Student: The target is acetolactate synthase 2 small subunit, from Kangiellaceae. Which sequences do we start from?

Tutor: These, with residues numbered sequentially along each chain.

Target: MSRTSNIKIIAKNSLGSLERILRLVRHRGFEVSYFEANSYDIEDGLAITMQVTGERQESNLFHQLYKLVDVIEVNLNSHQKVRSCLGND

Starting antibody: VH: EVQLVESGGGLVQPGKSLKLSCEASGFSIRHDNMHWVRQAPGRGLESVAYIRFIRGEPKYADAVKGRFTVSRDNAKNLLFLQMNILKSEDTAMYYCARLQPGRDYWGQGTMVTVSS VL: DIQMTQSPSSLPASLGDRVTINCQASQDIILGLNWYQQKPGKAPKLLIYYAEFLQDGVPSRFSGSGSGRDSSFTISSLESEDIGSYYCQQSYEKPFTFGPGTKLEIK

Backbone model:
């Protein structure tokens, strides 16, 4: 069954961090329909919001994302349409 | 090896202030979200304060809003909790913690006793 | 803040028993649920994150599951070293909040 999930990620902005996150999502069989990344140059941080669609369990995706060395925080909201919103935590 | 060491606890009278410190080693706090969690004697765990490694307003439990302030010194690898207008219900063991799945780590705590 | 409830509050059990602790959030927390063990005089230790994943070094006899507001934690065969208090904790929004705890005792 195909489900759409909204994912928020906080990560270190190391060289290749963004590519590794996106590659993992796609490698696990999820399509990305929305993607937003904001860098925080002073903190060397990345805040990512994305909407993904797939037939596999999102819990395994979250587990794999947490294993990436750059990833600090992952939050899931699997039933909400992503709006163009910026007021994150 | 990761370590978190809290200090600054003690006996204090109601209405007074106390500042807790947490020294981190084995990792740099500038790249982690950090938390203060407390536990009153014989009671459960209660989150007190949260500070992100990226910019954003810190978050506080309702019971301490306006009285407690979390801050950090990234150069010294220190996390702080400024506690003002202390009440007897603030009596607790205070833990400094990194609450990150896969990388979760807690200090051993520092005891704060608020009593006349 | 998200309110967490937890049952039972006290759980006497025999060695080898299957033990289950339940947790409920005041709203949907979408797998944002952790389980902690706290032994007397020690800091809490994370056992389960994201409702179902074992923290490194945690024995496989521990497991968790969850959906929506409801989560459960299971020890498949109780061992003497499992004595302590167990807390669920929502990790969906800050500040994180904990359940009131379950004290597990060997009878």
């Amino acid at each position: 069954m195909s489900r759409t999930s909204n994912i928020k990620i906080i990560a270190k902005n190391s060289l290749g961090s963004l590519e590794r996150i996106l590659r993992l999502v796609r490698h696990r069989g999820f399509e990305v329909s929305y993607f937003e990344a904001n860098s925080y140059d002073i903190e060397d941080g990345l805040a990512i919001t994305m909407q993904v669609t797939g037939e596999r369990q999102e819990s395994n995706l979250f587990h794999q994302l947490y294993k990436l060395v750059d990833v600090i925080e992952v939050n899931l909201n699997s039933h909400q349409k992503v709006r163009s919103c910026l007021g994150n935590d | 090896e990761v370590q978190l060491v809290e200090s600054g606890g003690g006996l204090v009278q109601p209405g007074k202030s106390l500042k807790l410190s947490c020294e981190a080693s084995g990792f740099s706090i500038r790249h982690d979200n950090m938390h203060w969690v407390r536990q009153a004697p014989g009671r459960g765990l209660e989150s007190v304060a949260y500070i992100r490694f990226i910019r954003g307003e810190p978050k506080y439990a309702d019971a301490v809003k306006g009285r407690f302030t979390v801050s950090r010194d990234n150069a010294k690898n220190l996390l702080f909790l400024q506690m003002n207008i202390l009440k007897s219900e603030d009596t607790a063991m205070y833990y400094c913690a990194r609450l990150q799945p896969g990388r979760d780590y807690w200090g051993q705590g520092t005891m704060v006793t608020v009593s006349s | 803040d998200i309110q967490m409830t937890q049952s039972p509050s006290s759980l006497p059990a025999s060695l080898g028993d299957r033990v289950t602790i339940n947790c409920q959030a005041s709203q949907d927390i979408i797998l944002g649920l952790n389980w902690y063990q706290q032994k007397p005089g020690k800091a809490p230790k994370l056992l389960i994150y994201y409702a179902e994943f074992l923290q490194d070094g945690v024995p496989s006899r521990f497991s968790g599951s969850g959906s929506g507001r409801d989560s459960s934690f299971t020890i498949s065969s109780l061992e003497s070293e499992d004595i302590g208090s167990y807390y669920c904790q929502q990790s969906y929004e800050k500040p994180f909040t904990f359940g009131p705890g379950t004290k597990l005792e060997i009878k």

Every structure and binding outcome discussed here comes from a prediction model, not from a laboratory measurement.

Student: The first trial is one replacement in CDR-L1: VL leucine 31 to tyrosine. How does it compare with the starting design?

Tutor: Predicted binding is stronger, so Tyr31 joins the reference. Leu31 only grazes the target's Ser59 and Leu76. Tyr31 hydrogen-bonds to the target's Arg3 and packs against Gln57 and Ser59. Probably the hydroxyl helps, since this patch is polar. Contacts also appear elsewhere, including a salt bridge from VH Arg30 to the target's Asp44.

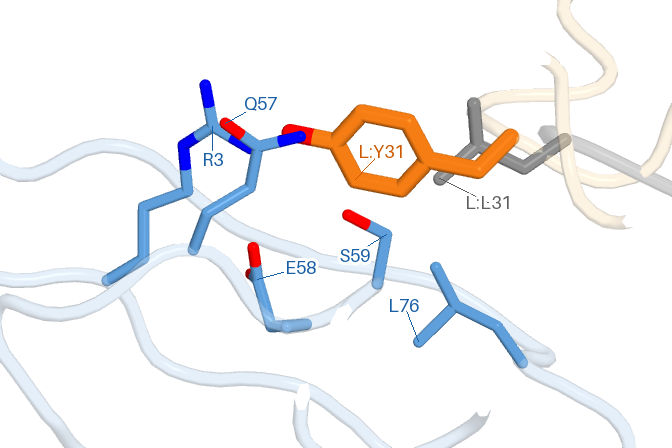
VL leucine 31 to tyrosine, with the old side chain gray, the new one orange and the target's Arg3, Gln57, Glu58, Ser59 and Leu76 blue. Throughout, dashed lines are the polar contacts of just the one model drawn; the text goes by what most predictions agree on, which may be fewer bonds.

Student: Next, in CDR-H3, comes VH glutamine 100 to tyrosine. What does the calculation say?

Tutor: It disfavors the replacement heavily, and the reference stays as it is. The Gln100 side chain hydrogen-bonds to the backbone of the target's Val71 and Ile72 and packs on Tyr66 and Ile72. With Tyr100, the model finds no reliable placement for the antibody. Tyrosine is bulkier and lacks the amide group, which may be why it cannot stand in for glutamine.

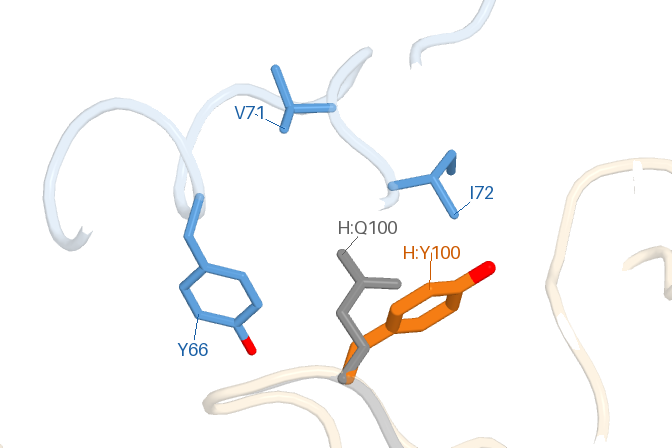
VH glutamine 100 to tyrosine, near the target's Tyr66, Val71 and Ile72.

Student: Staying in CDR-H3, the third trial is VH arginine 103 to aspartate. Does the reversed charge matter?

Tutor: Predicted binding is far weaker, and Arg103 stays. The complex again has no trustworthy pose. Yet Arg103 makes only slight contact with the target's Val69, Val71 and Ile72, so the contacts don't explain so large a drop.

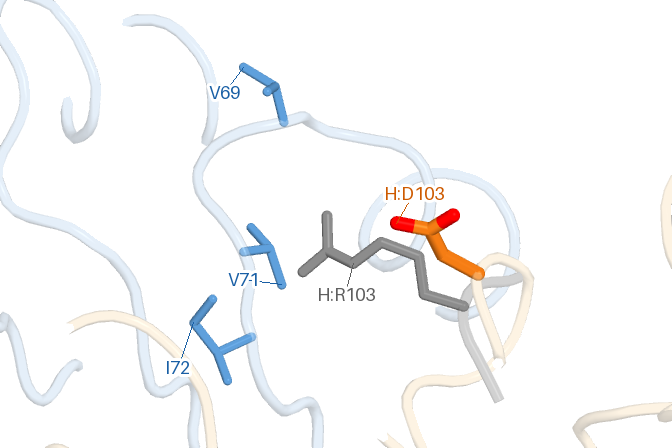
VH arginine 103 to aspartate, near the target's Val69, Val71 and Ile72.

Student: Trial four pairs two VH replacements: proline 58 to lysine in CDR-H2 and glycine 102 to methionine in CDR-H3. What happens?

Tutor: The pair is favored by the calculation, and both replacements enter the reference. Residue 58 has no lasting contact with the target before or after. Gly102 has none either, but Met102 packs on the target's Tyr66, a plausible benefit of adding a greasy side chain beside an aromatic ring. VH Arg52 also gains a salt bridge to the target's Glu73, while a few hydrogen bonds elsewhere disappear. The two replacements were never separated, so neither can claim the gain.

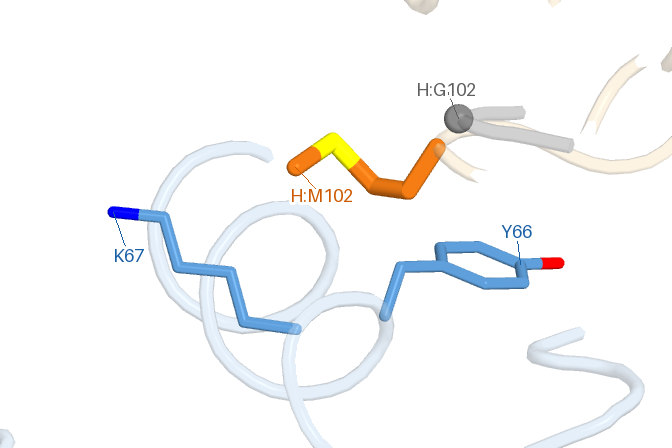
VH glycine 102 to methionine, near the target's Tyr66 and Lys67.

Student: The fifth trial combines VH isoleucine 54 to leucine, in CDR-H2, with VH glutamine 100 to tyrosine. Where does that land?

Tutor: Below the reference, with weaker predicted binding; neither is kept. Leu54 holds on to Ile54's packing against the target's Ile10, Tyr40 and Gly45, and adds Glu43. Tyr100 keeps only Ile72, losing Tyr66 and the hydrogen bond to the backbone of Val71. That points towards residue 100, which also fared badly alone, though this pair doesn't settle the share of each.

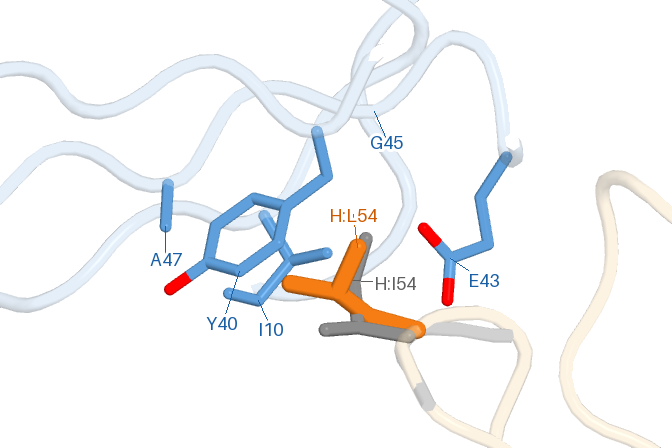
VH isoleucine 54 to leucine, near the target's Ile10, Tyr40, Glu43, Gly45 and Ala47.

Student: Now one replacement per chain, both in second CDRs: VH phenylalanine 53 to methionine and VL tyrosine 50 to lysine. Is the pair tolerated?

Tutor: No, it is strongly disfavored by the calculation, and the reference is unchanged. VH Phe53 packs on the target's Ile10, Ala11, Glu43, Gly45 and Ile72. VL Tyr50 packs on Phe62 and Tyr66, and its side chain hydrogen-bonds to the backbone of Val74. The variant has no dependable pose. Both replacements remove an aromatic ring from a well-filled contact, a likely cost, but their effects can't be divided here.

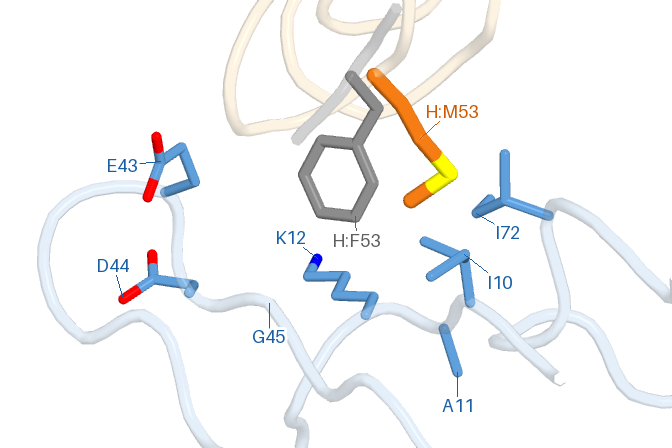
VH phenylalanine 53 to methionine, the variant laid onto the earlier design's pose, near the target's Ile10, Ala11, Lys12, Glu43, Asp44, Gly45 and Ile72.

Student: Trial seven changes CDR-L2 alone: VL phenylalanine 53 to aspartate. What is the result?

Tutor: Predicted binding is weaker, so Phe53 remains. Its ring packs on the target's Ser59, Asn60 and His63; Asp53 merely brushes Ser59. A small charged side chain probably can't replace that packing. Nearby, VL Tyr31 also loses its packing on Gln57 and Glu58.

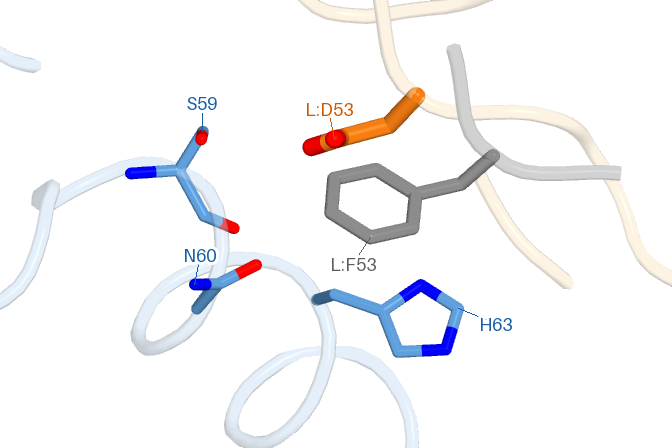
VL phenylalanine 53 to aspartate, near the target's Ser59, Asn60 and His63.

Student: Two first CDRs change in the eighth trial: VH aspartate 32 to asparagine and VL glycine 32 to phenylalanine. How do they do?

Tutor: Together they give stronger predicted binding, and both are carried forward. VH residue 32 touches the target's Ile72 only lightly in either form. VL Gly32 has no steady contact, whereas Phe32 packs on the target's Phe62, Leu76 and His79. New aromatic packing is a reasonable explanation, but no trial tests Phe32 by itself.

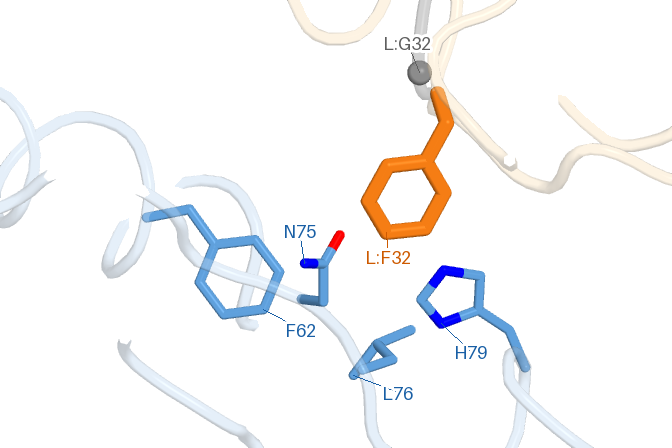
VL glycine 32 to phenylalanine, near the target's Phe62, Asn75, Leu76 and His79.

Student: Both chains have a tyrosine at position 50, in CDR-H2 and CDR-L2. What if VH tyrosine 50 becomes glycine and VL tyrosine 50 becomes serine?

Tutor: Predicted binding falls far below the reference, which keeps both tyrosines. VH Tyr50 has only a light touch on the target's Glu73. VL Tyr50 has more to lose: packing on Phe62 and Tyr66, and the hydrogen bond to Val74's backbone. Serine is too small to fill the same space, a likely factor, though the paired result can't prove it. No convincing pose emerges.

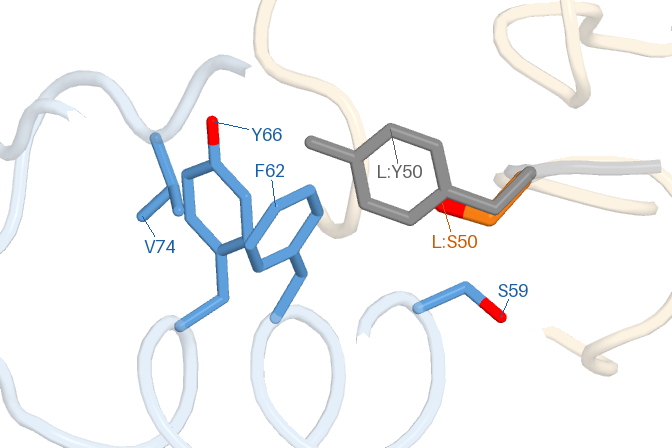
VL tyrosine 50 to serine, the variant laid onto the earlier design's pose, near the target's Ser59, Phe62, Tyr66 and Val74.

Student: Trial ten takes VH arginine 30 to isoleucine, in CDR-H1, and VH lysine 59 to aspartate, in CDR-H2. What does that do?

Tutor: The pair is heavily disfavored by the calculation and goes no further. The Arg30 side chain forms a salt bridge with the target's Asp44 and a hydrogen bond to the backbone of Ile42. Ile30 is uncharged and can do neither, which may contribute. Residue 59 has no steady contact in either form. The antibody also shifts on the target, so the damage can't be pinned to one residue.

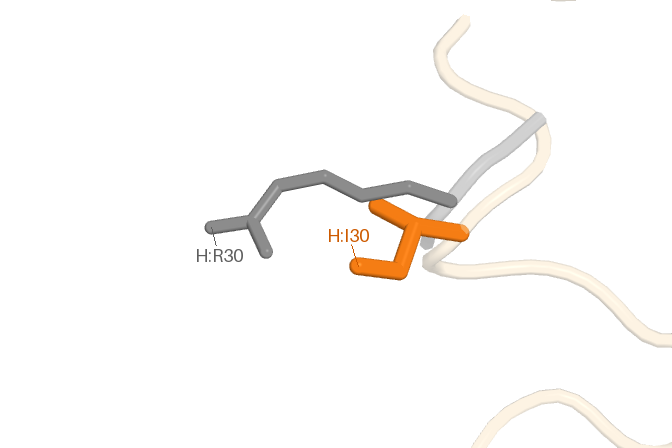
VH arginine 30 to isoleucine, the old antibody laid onto the new pose, with no target residue close enough to be drawn.

Student: Next, VH arginine 52 to isoleucine, in CDR-H2, comes with VL tyrosine 50 to lysine. Do they fare any differently?

Tutor: Predicted binding is much weaker, and neither is adopted. Arg52's salt bridge to the target's Glu73 goes, although Arg52 also sits near Lys8, a like charge. VL Lys50 keeps only faint contact with Phe62, Tyr66 and Val74. VL Lys94 picks up a salt bridge to Glu73, evidently not enough to compensate. Losing a charge pair and an aromatic ring together fits the result, without showing which matters more.

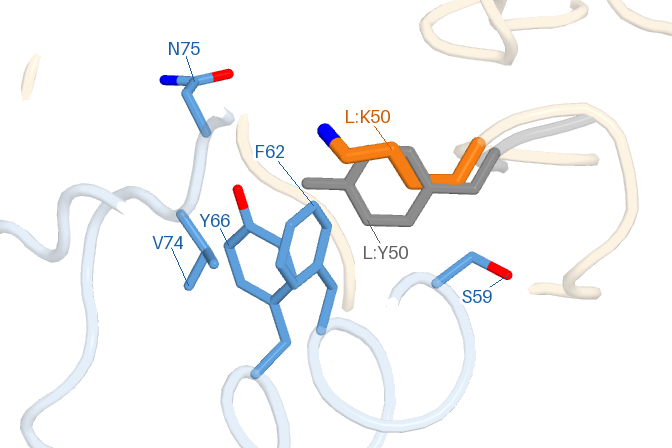
VL tyrosine 50 to lysine, near the target's Ser59, Phe62, Tyr66, Val74 and Asn75.

Student: What about keeping an aromatic there, with VL tyrosine 50 to tryptophan as the only replacement?

Tutor: That too is strongly disfavored by the calculation, so the reference retains Tyr50. No reliable pose is found. This trial isolates the position: an aromatic ring alone is not sufficient. Tryptophan is larger and lacks tyrosine's hydroxyl, and either difference could be responsible.

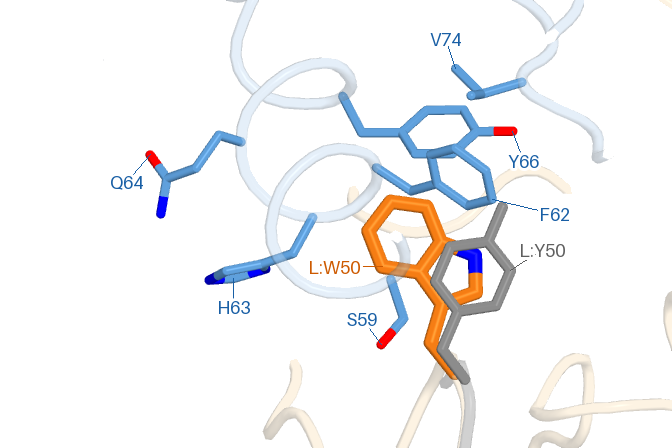
VL tyrosine 50 to tryptophan, the variant laid onto the earlier design's pose, near the target's Ser59, Phe62, His63, Gln64, Tyr66 and Val74.

Student: Trial thirteen returns to CDR-L1 with VL tyrosine 31 to phenylalanine, which removes only a hydroxyl. Does it matter?

Tutor: A great deal: predicted binding is far weaker, and Tyr31 stays. In the reference, Tyr31 hydrogen-bonds to the target's Glu58 and packs on Gln57, Glu58, Ser59 and Phe62. Phe31 has no steady contact, and the antibody moves. Losing the hydroxyl's hydrogen bond is the likely start of the trouble, but the shift also costs contacts elsewhere, including VH Arg30's salt bridge.

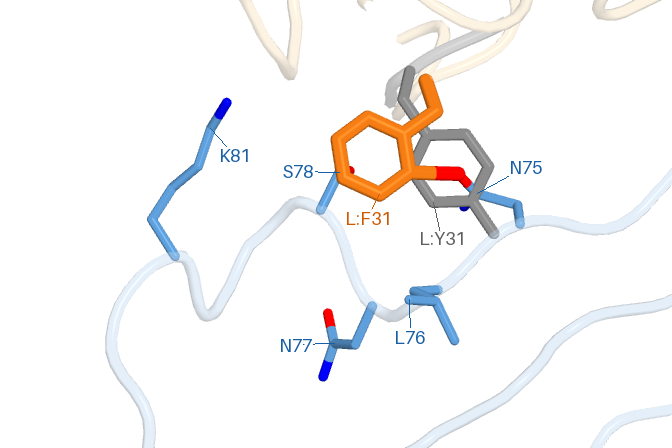
VL tyrosine 31 to phenylalanine, the old antibody laid onto the new pose, near the target's Asn75, Leu76, Asn77, Ser78 and Lys81.

Student: In CDR-H2, what follows from VH isoleucine 54 to leucine together with VH arginine 55 to glycine?

Tutor: A large drop in predicted binding, with no credible pose; the reference stands. Ile54 packs on the target's Ile10, Tyr40 and Gly45. Arg55 hydrogen-bonds to Glu43 through its own backbone, which glycine also has, so the listed contacts don't explain the loss.

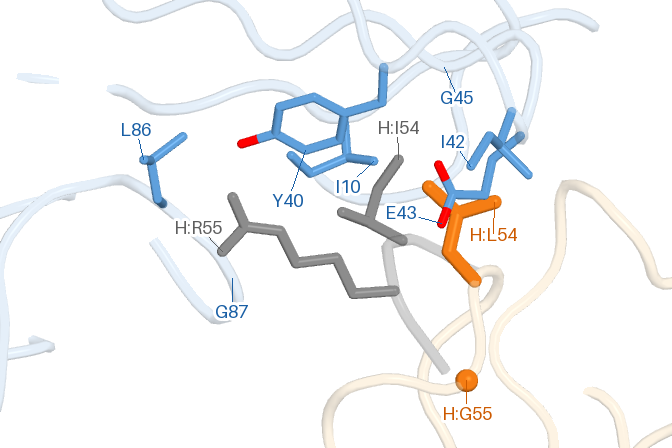
VH isoleucine 54 to leucine and VH arginine 55 to glycine, the variant laid onto the earlier design's pose, near the target's Ile10, Tyr40, Ile42, Glu43, Gly45, Leu86 and Gly87.

Student: And VH glutamine 100 to tyrosine with VL tyrosine 49 to serine, a framework position?

Tutor: The pair is far below the reference in predicted binding, and neither is kept. VL Tyr49 packs on and hydrogen-bonds to the target's His63; serine offers no ring for that packing. Gln100 again gives up its place by Tyr66, Val71 and Ile72. Both losses may count, and the model settles on no clear pose.

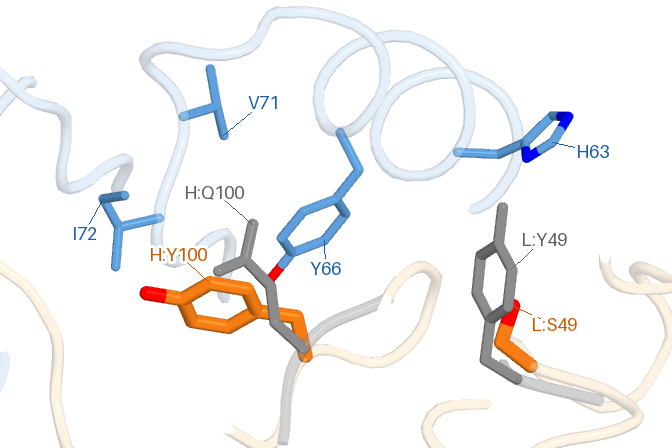
VH glutamine 100 to tyrosine and VL tyrosine 49 to serine, the variant laid onto the earlier design's pose, near the target's His63, Tyr66, Val71 and Ile72.

Student: So which design finishes best?

Tutor: The one from trial eight, predicted to bind far more strongly than the start. It carries VH Lys58, Met102 and Asn32, and VL Tyr31 and Phe32.

Final antibody: VH: EVQLVESGGGLVQPGKSLKLSCEASGFSIRHNNMHWVRQAPGRGLESVAYIRFIRGEKKYADAVKGRFTVSRDNAKNLLFLQMNILKSEDTAMYYCARLQPMRDYWGQGTMVTVSS VL: DIQMTQSPSSLPASLGDRVTINCQASQDIIYFLNWYQQKPGKAPKLLIYYAEFLQDGVPSRFSGSGSGRDSSFTISSLESEDIGSYYCQQSYEKPFTFGPGTKLEIK

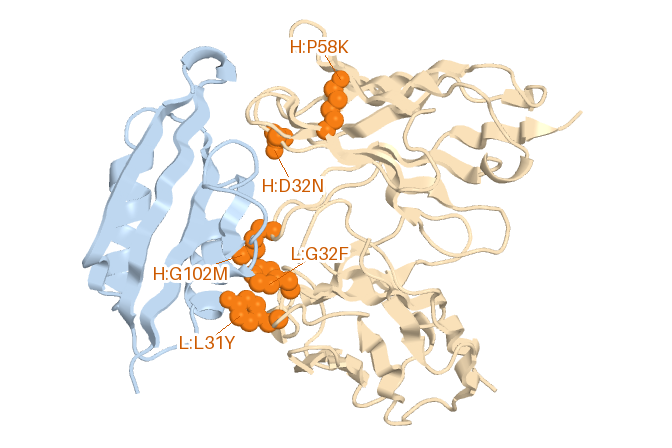
The whole final complex, target pale blue and antibody pale orange, with side chains that differ from the start as orange spheres.

Student: What does this target want from a binder?

Tutor: The predictions favor aromatic side chains from VL against the target's helix around Ser59 to Tyr66. Tyrosine is the clearest choice at VL 50, where tryptophan fails alone, and at VL 31, where both leucine and phenylalanine do worse. VL Phe53 should stay aromatic rather than become acidic. VL Phe32 and VH Met102 add promising packing, though each arrived with a partner.

On VH, Gln100 suits the strand edge at Val71 and Ile72; tyrosine there fails alone and in both pairs. Keep Arg103 and avoid an acid there. Phe53 fills a largely greasy pocket, while Arg30 and Arg52 match the target's acidic Asp44 and Glu73; keeping all three is sensible, but their replacements were tested only in pairs. The same doubt covers VL Tyr49 and VH Ile54 and Arg55. Above all, avoid trading a well-packed ring for a small or charged side chain, and don't assume that a similar or larger ring will fit.